# A nanobody along a glycosyltransferase strand

The surface this nanobody covers is mostly one β-strand and a neighboring helix, on a glycosyltransferase from Eubacteriales. The strand offers backbone groups for hydrogen bonding among aromatic, aliphatic and basic side chains, while the helix presents acidic ones. Every structure and effect described here comes from computation, not measurement.

Target sequence: MNKEIAMIIDIPFNTPTNPFWPGFEHASEYDNSRKNSQTKKWIDYRIDIFMKYTALSLINQTNQNFKCVVRYTKETEDLILDALSKYKNIPNNIIFTSDGDKYIEDAITDYKYIYHIRIDSDNMFSKDFIENLYQ

Starting nanobody: QVQLQESGGGLVQPGGSLRLSCAASGSNFKYVNMGWYRQTPGNQRELVATIYSSGRTKYADSLKGRFTISRENAENTVYLQMNSLKPEDTAIYYCKYTYPPTPYIDVIYWGQGTQVTVSS

Residues are numbered sequentially along each chain, without an antibody numbering scheme.

The binder's CDR3 loop runs alongside the target strand. Binder Tyr104, Asp106, Ile108 and the framework's Trp110 pair backbone to backbone with target Arg118, His116, Ile114 and Lys112, respectively. Between them, binder Ile105, Val107 and Tyr109 rest against target Ile117, Tyr115 and Tyr113. Binder Gln44 and Arg45 reach the helix.

Each mutant is built from the current lead, initially this design, and compared with it. Edits carry forward only when a mutant takes the lead.

## CDR3 opposite target Ile117 and Arg118

Binder Asp106→Asn is predicted to hurt binding. Besides pairing with the backbone of target His116, the aspartate forms a salt bridge with target Arg118. Asparagine is similar in shape but uncharged, and the mutant has no reliable docked position. The lost attraction may be responsible, at least in this background.

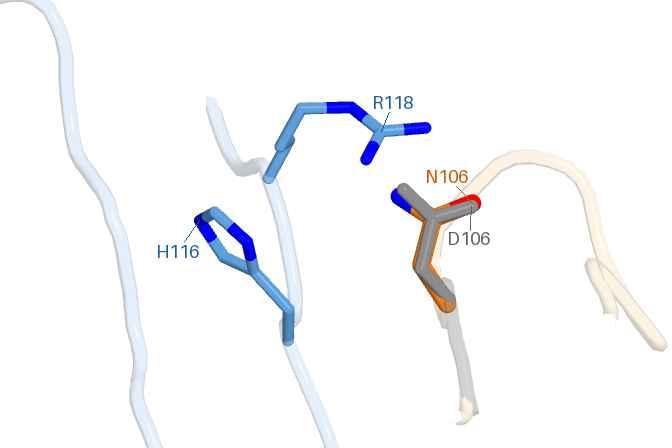
Asp106→Asn overlaid on the lead's pose near target His116 and Arg118, with the old side chain gray, the new one orange and target residues blue. Each close-up shows one of several predicted models, with close polar atoms joined by dashes; the text follows the consensus of the predictions, so the two can differ.

The Ile105→Phe mutant's predicted binding is weaker than the current lead's. Isoleucine packs against target Ile117, whereas phenylalanine leaves the placement of the binder uncertain. Both are hydrophobic, so shape may matter: a broad ring could fit poorly where a branched, strand-friendly side chain sits.

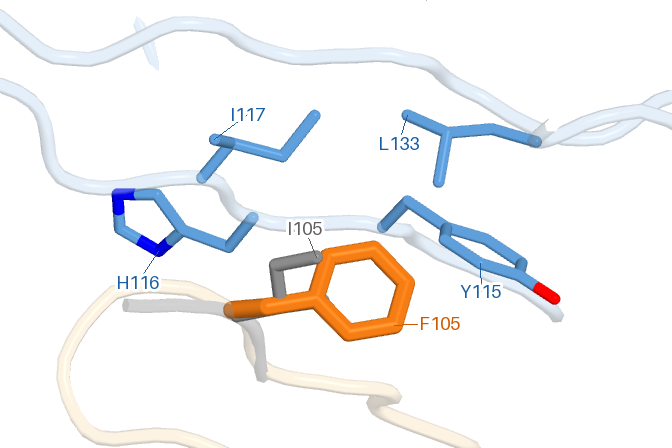
Ile105→Phe overlaid on the lead's pose, with target Tyr115, His116, Ile117 and Leu133.

## CDR2 and the length of the paired strand

Arg56→Pro is likely a wash. Neither residue makes a lasting target contact from this CDR2 position, which may be why such a drastic change in chemistry passes unnoticed.

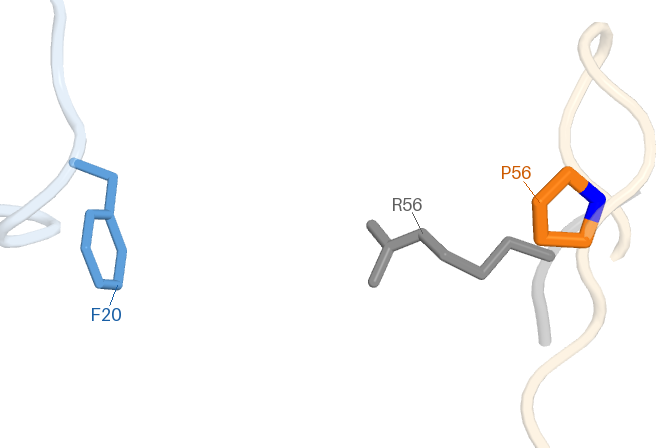
Arg56→Pro, shown with target Phe20.

With Ile108→Leu + Tyr109→His, modelled binding appears diminished. Ile108 pairs with target Ile114 and packs against both it and His116, while Tyr109 leans on target Tyr113. The mutant finds no convincing pose. Leucine favors strands less than isoleucine does, and histidine is smaller and more polar than tyrosine, so either could be at fault.

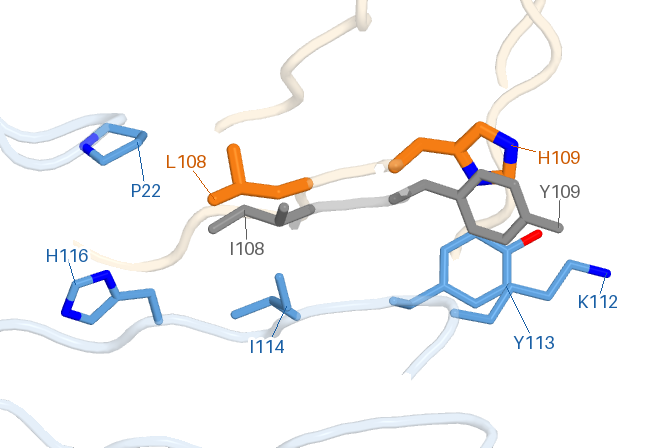
Ile108→Leu + Tyr109→His, with target Pro22, Lys112, Tyr113, Ile114 and His116.

With Asn33→Asp + Val107→Leu, the binder is expected to hold the target much as before. Position 33, in CDR1, has no steady contact in either form. Leucine at 107 lies against target Tyr115 as valine does, preserving a hydrophobic partner for the ring.

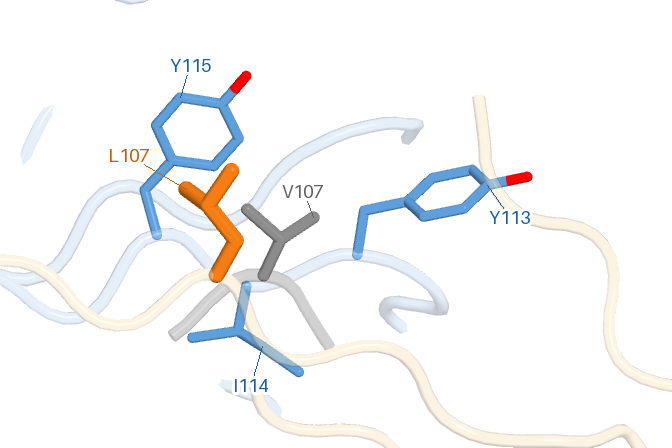
Val107→Leu beside target Tyr113, Ile114 and Tyr115.

## Both ends of the pairing

As I read the prediction, Tyr104→Pro is a loss for binding. Tyrosine's backbone hydrogen-bonds with that of target Arg118, and the proline mutant cannot be placed with confidence. Proline removes the aromatic ring and restricts the backbone, either of which might unsettle this end of the pairing.

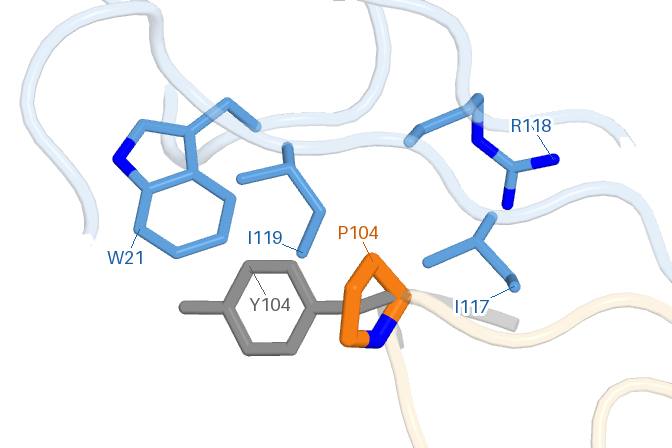
Tyr104→Pro overlaid on the lead's pose, with target Trp21, Ile117, Arg118 and Ile119.

Tyr104→Phe + Tyr109→Ile is predicted to help binding, and this mutant becomes the current lead. Phe104 keeps the backbone bond to target Arg118 and also touches target Pro22. Ile109 packs against target Lys112 as well as Tyr113.

The binder's N-terminus engages too: Val2's backbone hydrogen-bonds to target Tyr113, and Gln3 bonds to Lys112 and Tyr113, although binder Arg45 loses its salt bridge with target Glu105. The smaller residue at 109 may make room for the N-terminus, but this mutant alone cannot separate the two edits.

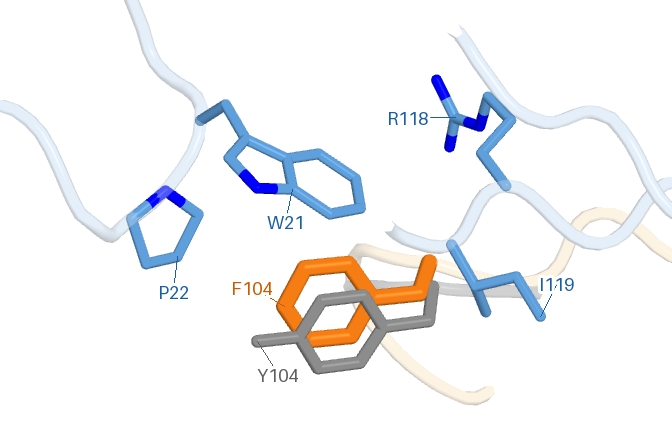
Tyr104→Phe among target Trp21, Pro22, Arg118 and Ile119.

Computed binding for Ser54→Asn + Val107→Leu is stronger than the current lead's, so both edits carry forward. Position 54, in CDR2, makes no steady contact before or after, and position 107 still packs against target Tyr115. The contacts don't explain the gain. Leu107 also appeared in a neutral mutant, with a different partner edit and background, so the credit stays unassigned.

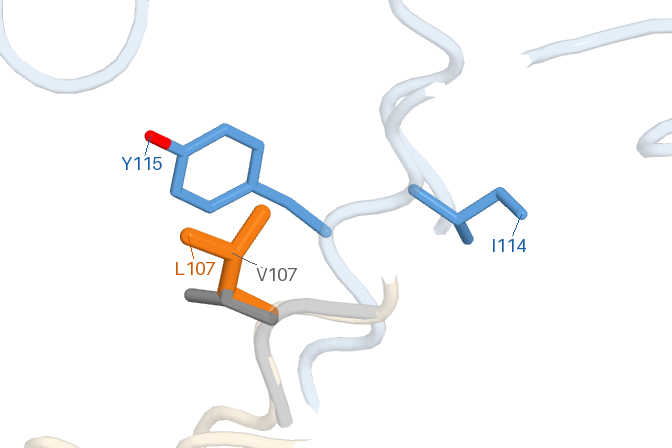
Val107→Leu next to target Ile114 and Tyr115.

Phe104→Tyr + Ile109→Tyr is likely a major setback. The backbone bond from 104 to target Arg118 fades to a glancing contact, and 109 leaves target Tyr113 to merely graze Tyr115. Binder Val2 loses its bond to Tyr113, and Gln3 its bond to Lys112. Restoring both starting tyrosines seems to loosen the pairing at both ends.

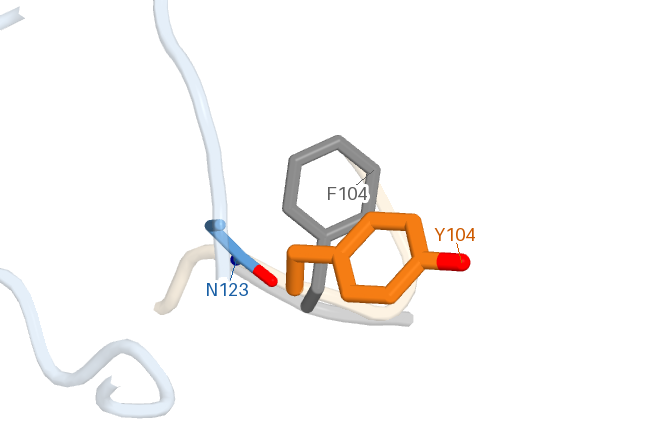
Phe104→Tyr near target Asn123, with the lead overlaid on the mutant's pose.

In the presence of Phe104→Pro + Leu107→Phe, predicted binding is reduced. Proline retains a backbone bond with target Arg118, presumably through its carbonyl, and Phe107 reaches target Tyr113 in addition to Tyr115. Binder Arg45 regains its salt bridge, Ile105 touches target Tyr115, and Ile109 touches target Lys112. These extra contacts apparently fail to offset some cost, perhaps the missing ring or stiffer backbone at 104.

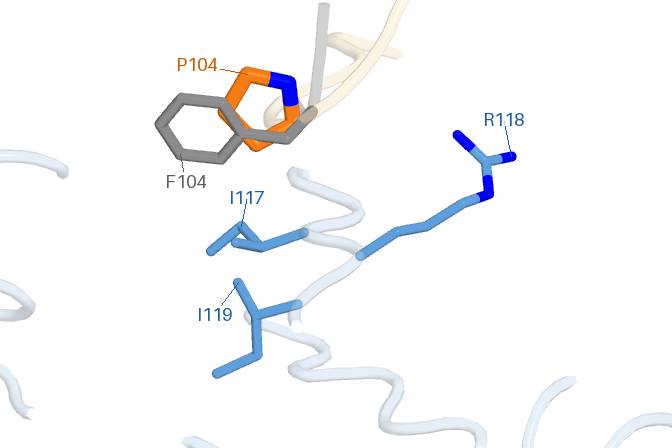
Phe104→Pro alongside target Ile117, Arg118 and Ile119.

With Phe104→Ala + Ile109→Tyr, the modelled binder may well grip the target less tightly. It docks differently: the backbone at 104 pairs with target Asp120 instead of Arg118, and 109 packs against target Tyr115 instead of Tyr113. Both partners lie two residues along, suggesting a slipped strand. Backbone bonds can form in several registers, so side chains probably help select one.

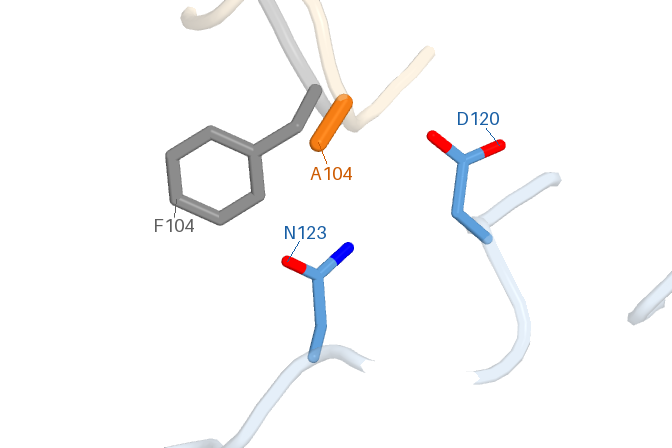
Phe104→Ala near target Asp120 and Asn123, with the lead overlaid on the mutant's pose.

## CDR3 opposite target Tyr113 to His116

Going by the prediction, Ile109→Tyr alone is a large loss for binding. Tyrosine still packs against target Tyr113, as isoleucine does, but binder Val2's backbone bond to that residue disappears. This mutant isolates position 109 and suggests that isoleucine contributed to the earlier gain, perhaps because a compact side chain lets the N-terminus share Tyr113.

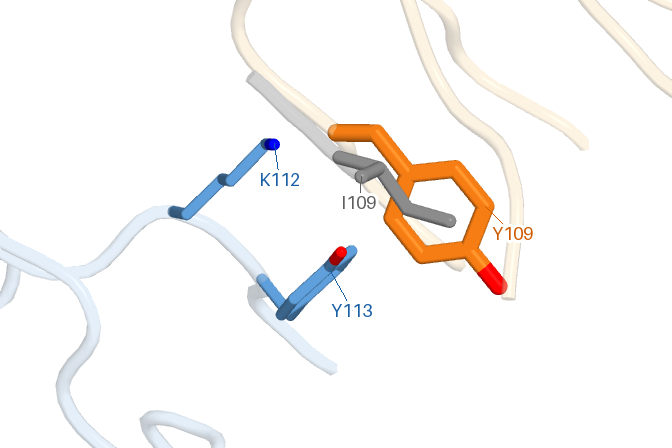
Ile109→Tyr beside target Lys112 and Tyr113.

Asp106→Tyr + Ile109→Tyr is predicted to hurt binding badly. The pose changes, and position 106 trades its backbone bond with target His116 and salt bridge with Arg118 for packing against target Gly23 and Arg118. Position 109 moves from target Tyr113 to Tyr115. Since Tyr109 is so costly by itself, the share due to Tyr106 is unclear.

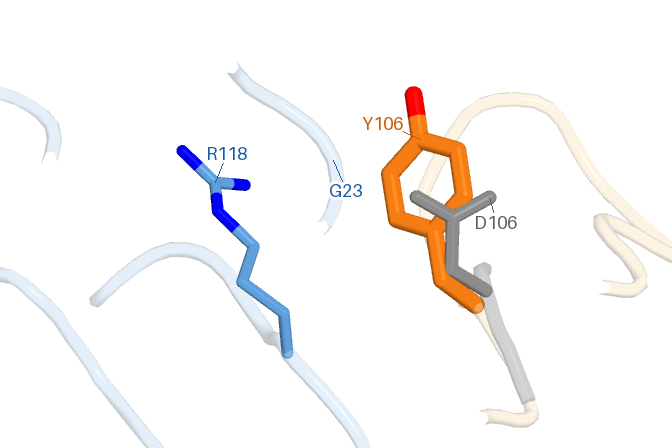
Asp106→Tyr near target Gly23 and Arg118, with the lead overlaid on the mutant's pose.

The Leu107→Phe mutant's computed binding is on par with the current lead's. The ring spans target Tyr113 and Tyr115, where leucine meets only Tyr115. Binder Ile105 also reaches Tyr115, while binder Gln44 and Arg45 bond with target Asp106 and Glu105, all for no net gain. This tolerance points to proline as the likelier liability in Phe104→Pro + Leu107→Phe.

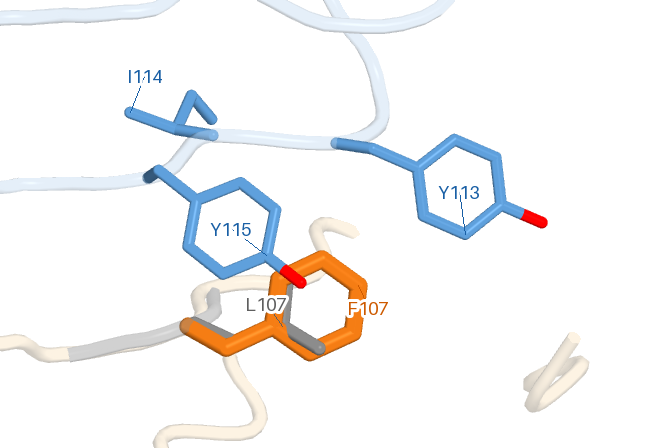
Leu107→Phe with target Tyr113, Ile114 and Tyr115.

Binder Asp106→Asn is likely a wash in this lead. Asparagine gives up the salt bridge with target Arg118 but keeps the backbone bond with His116. The same edit set the starting design back, so the interface may now be secure enough elsewhere to spare the charge.

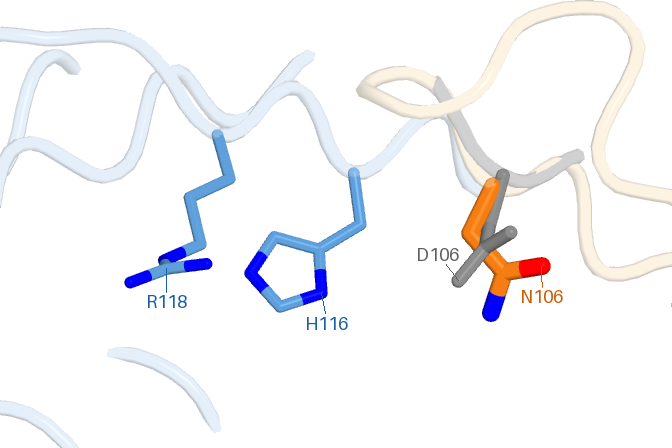
Asp106→Asn facing target His116 and Arg118.

## CDR3 around target Tyr115 and Ile117

With Ile105→Pro + Asp106→Ser, modelled binding appears sharply diminished. The lead packs against target Ile117 and bonds with His116 and Arg118 here, but the mutant has no dependable pose. Because the charge at 106 seems dispensable in this lead, I suspect proline of distorting the strand, though serine is not tested alone.

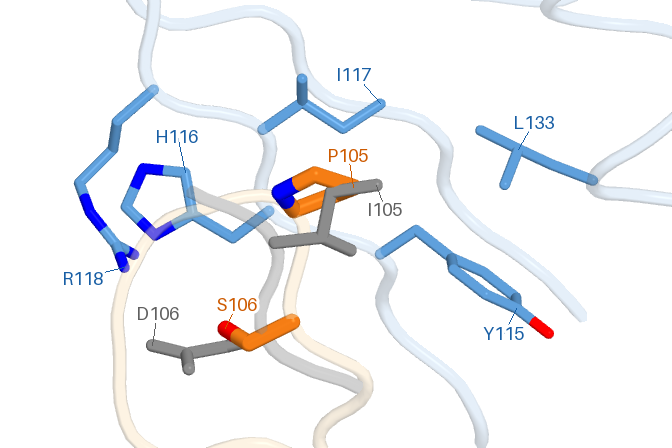
Ile105→Pro + Asp106→Ser overlaid on the lead's pose, with target Tyr115, His116, Ile117, Arg118 and Leu133.

With Pro101→Leu, the binder is expected to hold the target more tightly, and this mutant becomes the current lead. Proline has no steady target contact, whereas leucine joins binder Leu107 against target Tyr115. On the helix, binder Gln44 gains a hydrogen bond to target Asp106, and Arg45 a salt bridge with Glu105. Those bonds also appeared with the neutral Leu107→Phe, so better cover for the ring, or a freer loop, is the likelier explanation.

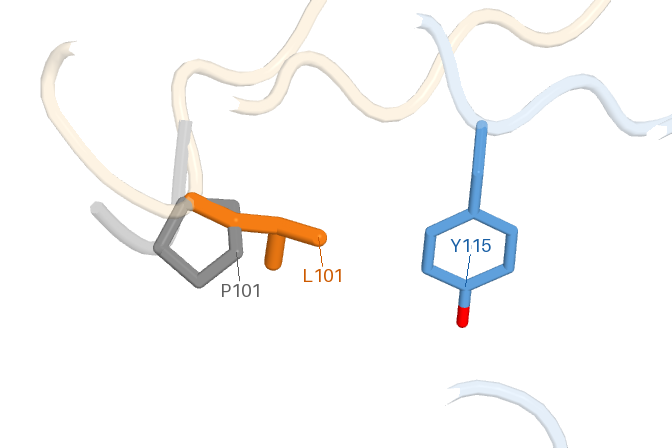
Pro101→Leu beside target Tyr115.

By my reading of the prediction, Ile105→Asp is a severe loss for binding. Isoleucine's packing against target Ile117 gives way to a complex with no trustworthy pose. A carboxylate is costly to bury against a hydrophobic partner, and aspartate favors strands poorly, so both probably count against it.

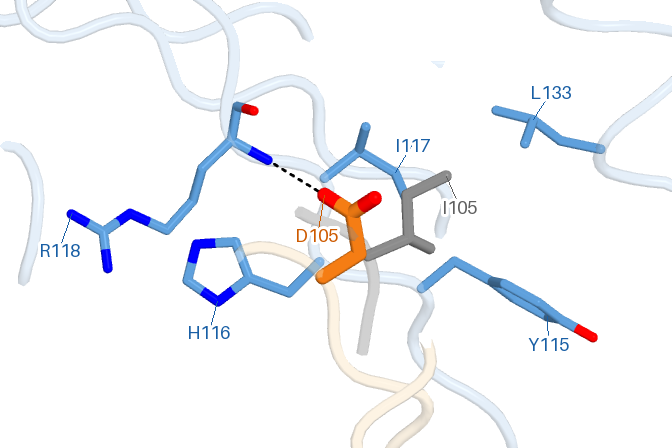
Ile105→Asp overlaid on the lead's pose, with target Tyr115, His116, Ile117, Arg118 and Leu133.

## The whole interface

The best design overall carries Ser54→Asn + Pro101→Leu + Tyr104→Phe + Val107→Leu + Tyr109→Ile. Its predicted binding is far better than the starting nanobody's, and its interface is modelled with confidence.

Final nanobody: QVQLQESGGGLVQPGGSLRLSCAASGSNFKYVNMGWYRQTPGNQRELVATIYSNGRTKYADSLKGRFTISRENAENTVYLQMNSLKPEDTAIYYCKYTYPLTPFIDLIIWGQGTQVTVSS

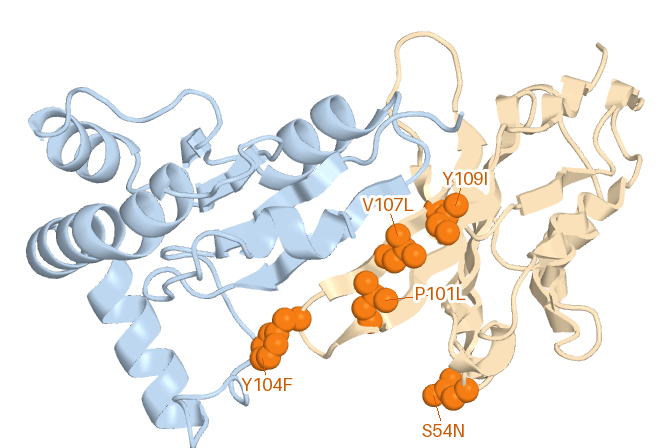
The final complex, with the target pale blue, the binder pale orange and side chains that differ from the start as orange spheres.

The predictions favor a CDR3 that pairs in register with the target strand, through binder positions 104, 106, 108 and 110. Phenylalanine serves well at 104, and isoleucine stays at 108, though it is never varied alone. Aspartate at 106 complements target Arg118, with asparagine tolerated in a stronger background. Framework residues support the pairing, with Val2 and Gln3 at the strand's start and Gln44 and Arg45 on the helix.

The favored packing is aliphatic: Ile105 against target Ile117, Leu101 and Leu107 around target Tyr115, and Ile109 against target Tyr113. Position 107 also accepts phenylalanine. The predictions argue against tyrosine at 109, a ring or negative charge at 105, and proline within the paired stretch.